# Designing a minibinder against a DUF192 protein

The target was a DUF192 domain-containing protein from Elusimicrobiota.

Target sequence: MKCTLKRTGEVLAKEVEIANTYFTRLKGLMFRRGLEPGKGLLLDPCPQIHTCFMRFNIDAVFFNKDGLVLYVAEQMKPWRFGRFVRGSRYTLELPGGTLAGRVKKGDEVLLS

Starting binder: QHYPPPLKVEGLSKSEAIEEFIKYFHQAERILRRLARELRAAAGGGSAAAAAADEDVEVDIEAVFKAHPELGRSIKKDHVEFFDHLYHNQ

Modelled complex:
Amino acid sequence: MKCTLKRTGEVLAKEVEIANTYFTRLKGLMFRRGLEPGKGLLLDPCPQIHTCFMRFNIDAVFFNKDGLVLYVAEQMKPWRFGRFVRGSRYTLELPGGTLAGRVKKGDEVLLS
Amino acid sequence: QHYPPPLKVEGLSKSEAIEEFIKYFHQAERILRRLARELRAAAGGGSAAAAAADEDVEVDIEAVFKAHPELGRSIKKDHVEFFDHLYHNQ
């Protein structure tokens, strides 16, 4: 599965892993040494993330069931509790620096 | 200050250890959020800044660890023990 920015066709992640159970969402990217460029983790459902026990920075895109981006966190450091993002169904976690300002609230993303 | 109870996974199955970790994580989260609120209040944010709901802000746990280094060490040690248990067939 990949994620693209609908307006430009830019690929945000070529290979998206899905975390859709309680523990896989809580675990997220904990304990991993990193996340390869072009990969991402989709948390479903997920209105709030944390970076406890993480070893690297991430970029995170919060969007609703229709693909509307509600909030973007870039270069989120380990050992953070993220804010609650009302209306968010999904969170896509990416290697820190992947977004580089390309995605903003109000943009649309496509999972395909 | 109150620490979460130590995480004990020795002798547990994988699913039992996961359940204990979930309990531990939520207990630690409650304590970390409380201490973070106290730090925000003490940093001269006043009662109005301290009234901000936890969910409305990103919480900096590393600042809590700086103010409470023994808590930080305890939580990080328990993480290593759980990780070793989960990934080395414990």

Every structure and outcome here came from computational prediction, with nothing measured at the bench.

## The loop and its neighbouring helices

Our first candidate, E55K/V59A/F65L, was predicted to bind far less avidly than the baseline, the best design so far. In the binder's loop, E55 had formed a salt bridge with target R86 and V59 had rested on target F81, while F65 in helix 2 touched target W79. The candidate could not be placed reliably, perhaps through charge repulsion combined with lost hydrophobic surface.

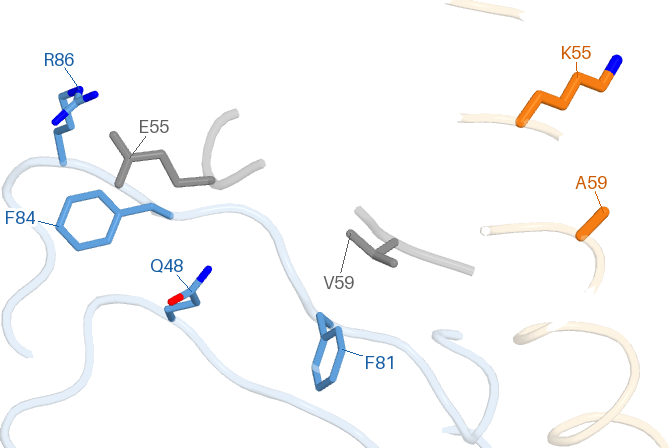
E55K and V59A, overlaid on the earlier pose near target F81, F84 and R86, with old side chains gray, new ones orange and target residues blue. Dashes in these pictures mark polar contacts in a single prediction; the text counts only contacts that most of the models share.

E55S with E62M was predicted to reduce affinity. Serine kept the backbone hydrogen bond to target F84 but gave up the side-chain contact and the R86 salt bridge. Methionine, in helix 2, still touched target W79, while binder F21 and F25 lost target M30. We could not single out either replacement.

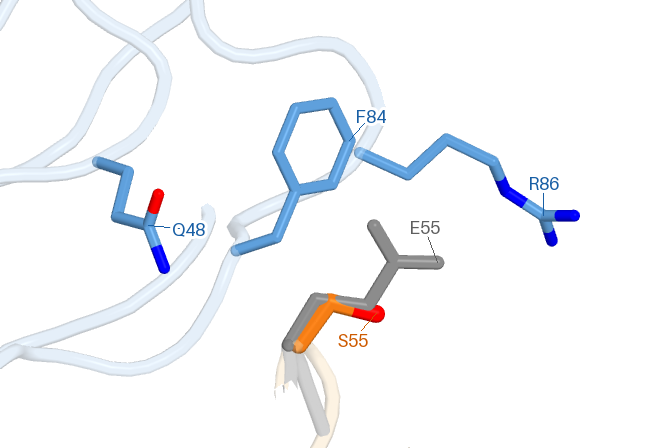
E55S beside target Q48, F84 and R86.

I18L with V57E left a far weaker binder in the prediction. I18, in helix 1, had leaned on target F23, whereas loop residue V57 only grazed the target. No dependable complex emerged, and the old contacts did not tell us why.

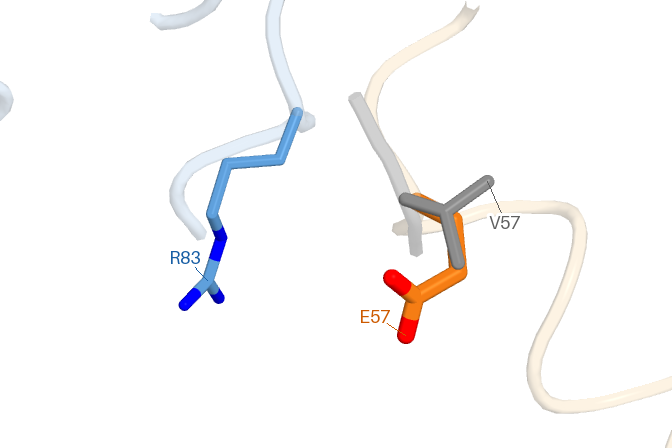
V57E near target R83.

The I18N/I22D/E62L mutant was expected to bind much less avidly, and its position on the target was uncertain. The two helix 1 isoleucines had covered target Y22 and F23, and E62 had touched target W79. Polar and charged groups plausibly made poor partners for those first two rings.

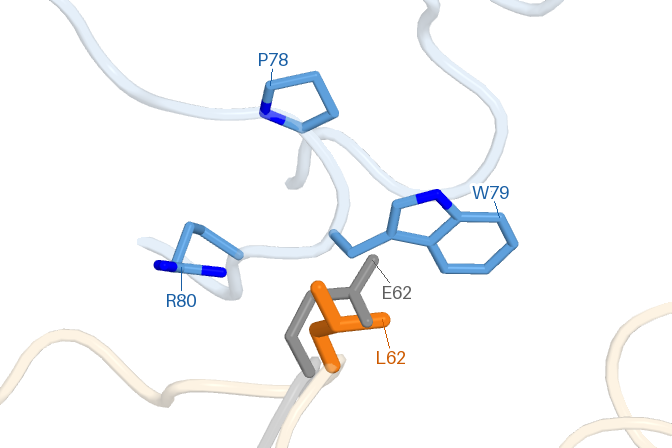
E62L beside target P78, W79 and R80.

For I61A with I75T, the forecast was a large loss of affinity, with no trustworthy binding geometry. I61, in helix 2, had nestled against target W79, R80 and F81, and I75, in helix 3, against target F53 and W79. Shrinking both probably removed too much nonpolar surface.

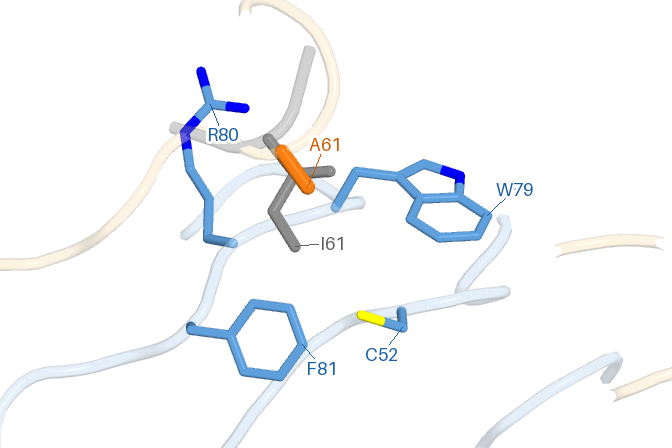
I61A among target C52, W79, R80 and F81.

E55G with I61V left an about equally good binder, as modelled, so the baseline stood. Both positions kept their backbone hydrogen bonds, to target F84 and W79 respectively. Valine still touched target W79 and F81, though not R80. Glycine could not pair with target R86, suggesting that this salt bridge was dispensable.

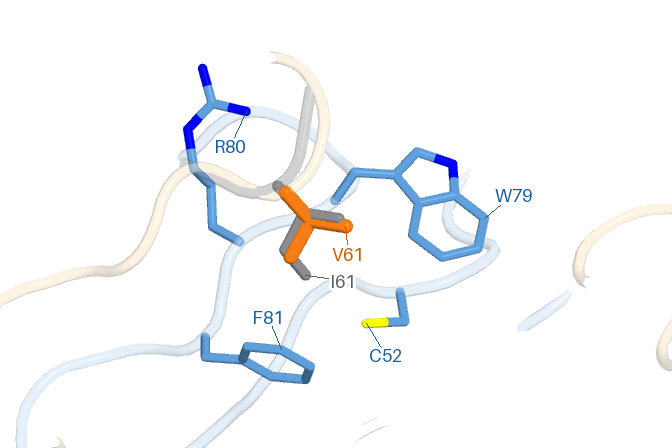
I61V among target C52, W79, R80 and F81.

The D56Q/V59P/Y87L candidate was predicted to bind far less avidly and found no convincing placement. D56 had been peripheral, Y87 in helix 3 had touched target F31, and V59 had shared a backbone hydrogen bond with target F81. Proline has no amide hydrogen and restricts the backbone, so it may have disrupted that pairing.

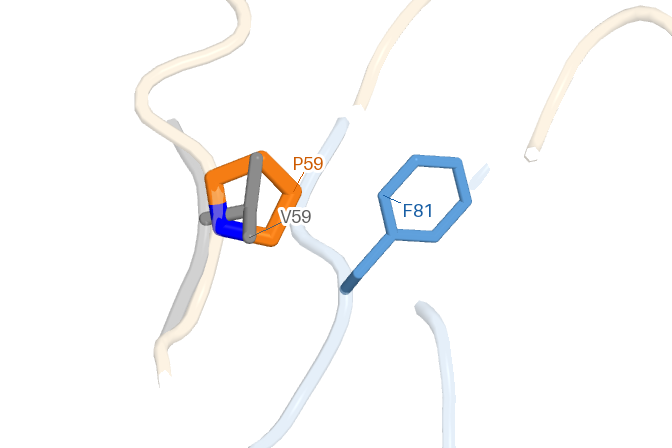
V59P, overlaid on the earlier pose beside target F81.

## The face around target M30, F31 and F53

F25Y, V57F and F83L together were computed to lower affinity. In helix 1, the tyrosine gained a hydrogen bond to target H50 but lost C52. F57 stayed marginal, while L83 in helix 3 kept target F31 and reached R55. New contacts formed elsewhere too, so the contacts alone did not explain the decline.

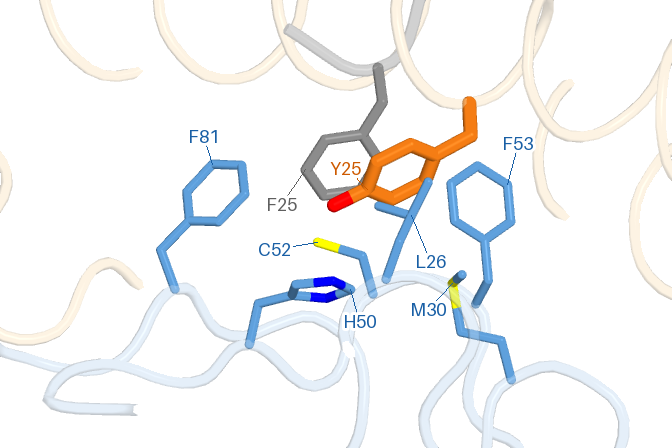
F25Y among target L26, M30, H50, C52 and F53.

H2N, L32V and H79F left predicted binding about unchanged and were not kept. Binder position 2 had no steady contact either way, and V32 in helix 1 still met target F81. In helix 3, F79 held target F53 and traded F31 for M30, suggesting that histidine was not essential there.

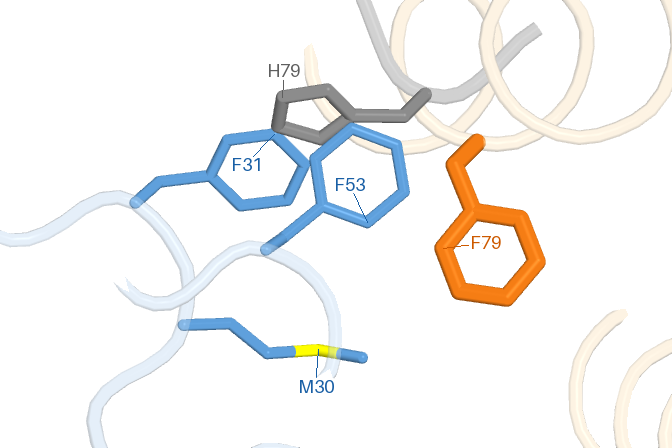
H79F beside target M30, F31 and F53.

The I61V/H79T mutant was expected to bind more avidly, and it became the baseline. V61 preserved the backbone bond to target W79 and the contacts with W79, R80 and F81. The smaller T79 kept target F53 but released F31. Binder L86 gained target F23, while binder F21 and F25 lost target M30. Since I61V had been neutral alongside E55G, threonine may have helped by letting helix 3 resettle, but neither replacement was tested alone.

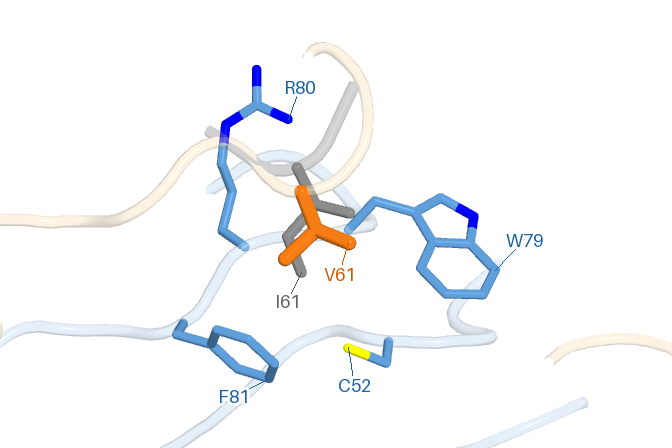
I61V against target C52, W79, R80 and F81.

## The target's R80 and its aromatic patches

R33L, E58Q and E62V were predicted to cut affinity sharply. L33, in helix 1, still touched target F81, and V62 now lay against target W79. In the loop, Q58 kept target M76 but lost R80, salt bridge included. Removing acidic groups near that arginine was a plausible cause.

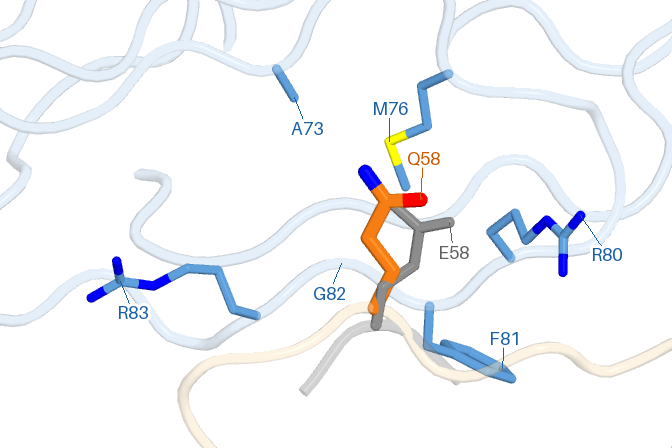
E58Q near target M76, R80 and F81.

F21V with F82M left a much weaker binder in the model. In this baseline, F21 in helix 1 and F82 in helix 3 had both pressed against target F23, with F21 also reaching target L26. Valine merely brushed L26, methionine made no lasting contact, and binder F25 lost target H50. This patch seemed to need the reach and broad faces of aromatic rings.

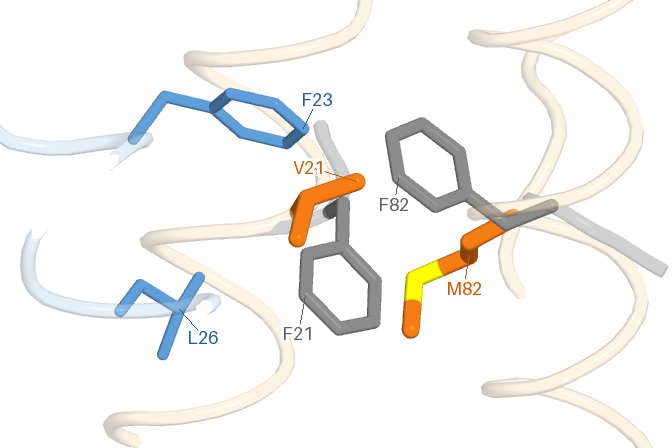
F21V and F82M near target F23 and L26.

The D60S/F65Y/V80A mutant was expected to bind far less avidly and had no reliable docked arrangement. Loop residue D60 had paired with target R80, F65 had touched target W79, and V80 in helix 3 had met target F31. Lost charge, an added hydroxyl and reduced bulk could each have contributed.

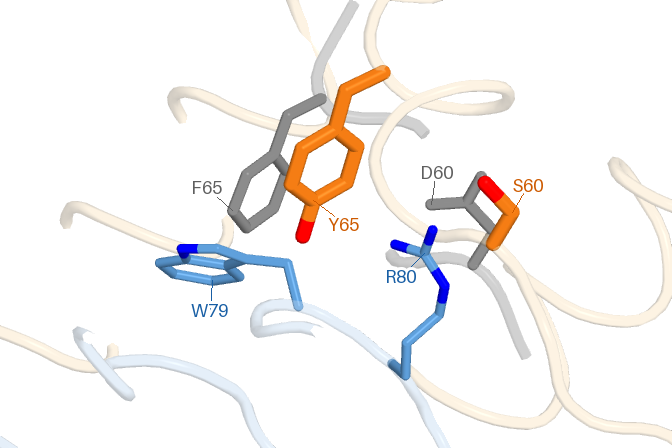
D60S and F65Y beside target W79 and R80.

L32V with R33Q came out as roughly affinity-neutral in the prediction and was not kept. Both new side chains still lay against target F81, so that contact apparently needed neither leucine's length nor arginine's charge. Elsewhere, binder V61 gained target C52 and binder E58 lost target M76.

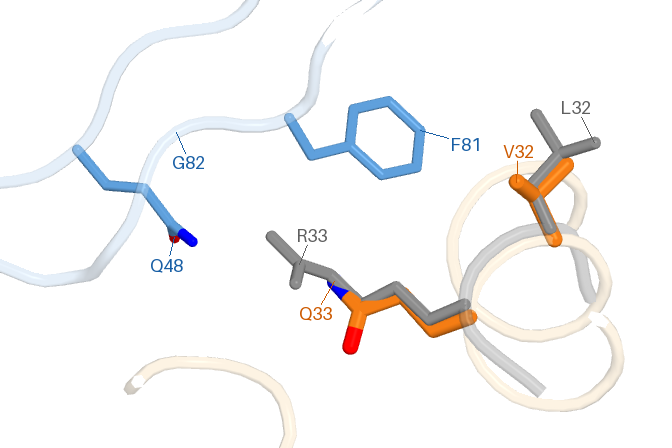
R33Q and L32V near target Q48, F81 and G82.

D60E, V61I and K76R left a far weaker predicted binder, with no credible complex. D60 had paired with target R80, V61 had sat against target W79, R80 and F81, and K76 in helix 3 had touched target F53 and W79. Isoleucine had fitted in the starting design, so crowding from the other enlargements, or from all three together, was a possible explanation.

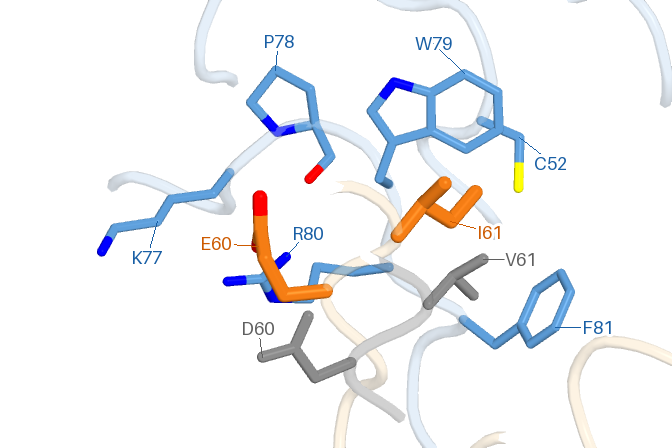
V61I and D60E, overlaid on the earlier pose near target C52, W79, R80 and F81.

The F25H/Y87D candidate was predicted to bind less avidly. Histidine kept target L26 but lost H50 and C52, and binder F21 slipped off target F23. Y87 had only skimmed target K27, and aspartate made no stable contact. The smaller, more polar ring at position 25 probably filled its site less well.

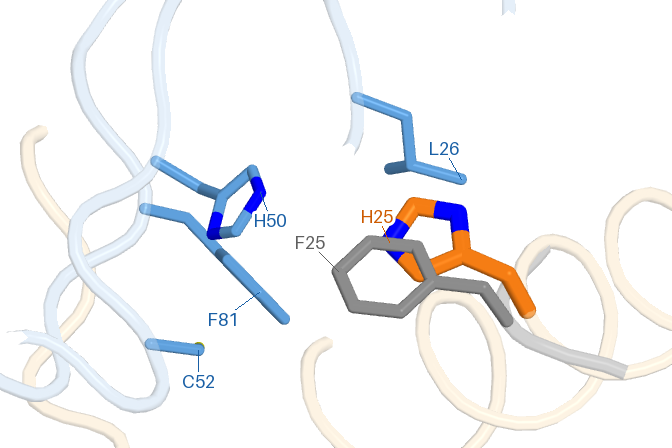
F25H among target L26, H50, C52 and F81.

For L32V, A51K and E55S, the prediction was enhanced affinity, and all three were carried forward. V32 kept target F81, and K51 in the loop, like the alanine before it, made no steady contact. S55 retained only the backbone bond to target F84. Binder V61 gained target C52, while binder E58 lost target M76. These shifts did not clearly explain the gain: L32V had appeared in neutral candidates, and E55S in one predicted to be weaker.

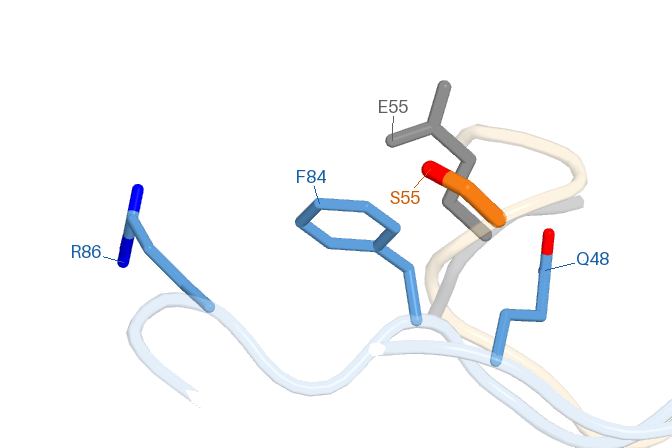
E55S near target Q48, F84 and R86.

## The interface as a whole

That candidate was the best overall, carrying L32V, A51K, E55S, I61V and H79T. It was predicted to bind far better than the start, with a confidently modelled interface.

Final binder: QHYPPPLKVEGLSKSEAIEEFIKYFHQAERIVRRLARELRAAAGGGSAAAKAADSDVEVDVEAVFKAHPELGRSIKKDTVEFFDHLYHNQ

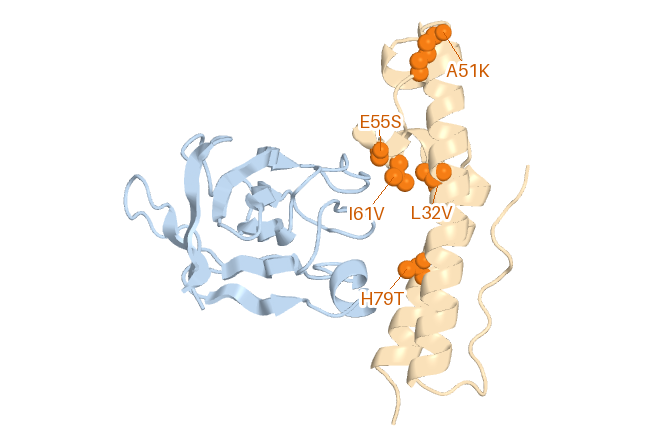
The final complex, with the target pale blue, the binder pale orange and side chains that differ from the start as orange spheres.

So what did this target want? Because replacements came in groups, each lesson was an inference. The predictions favored hydrophobic cover for target Y22, F23 and L26, from binder I18, I22 and the phenylalanines at 21, 25, 82 and 83. They favored a loop and helix 2 that made backbone hydrogen bonds to target F84, F81 and W79 through binder positions 55, 59 and 61, with valines at the last two. Acidic side chains at binder 58, 60 and 62 suited target R80, while binder F65, K76, T79 and V80 covered target W79, F53 and F31.

Binder positions 32, 33, 55 and 79 tolerated variety. The predictions argued against shrinking the binder's aromatic rings, making its helix 1 isoleucines polar, putting alanine or proline at 59 or alanine at 61, and removing the acids around target R80.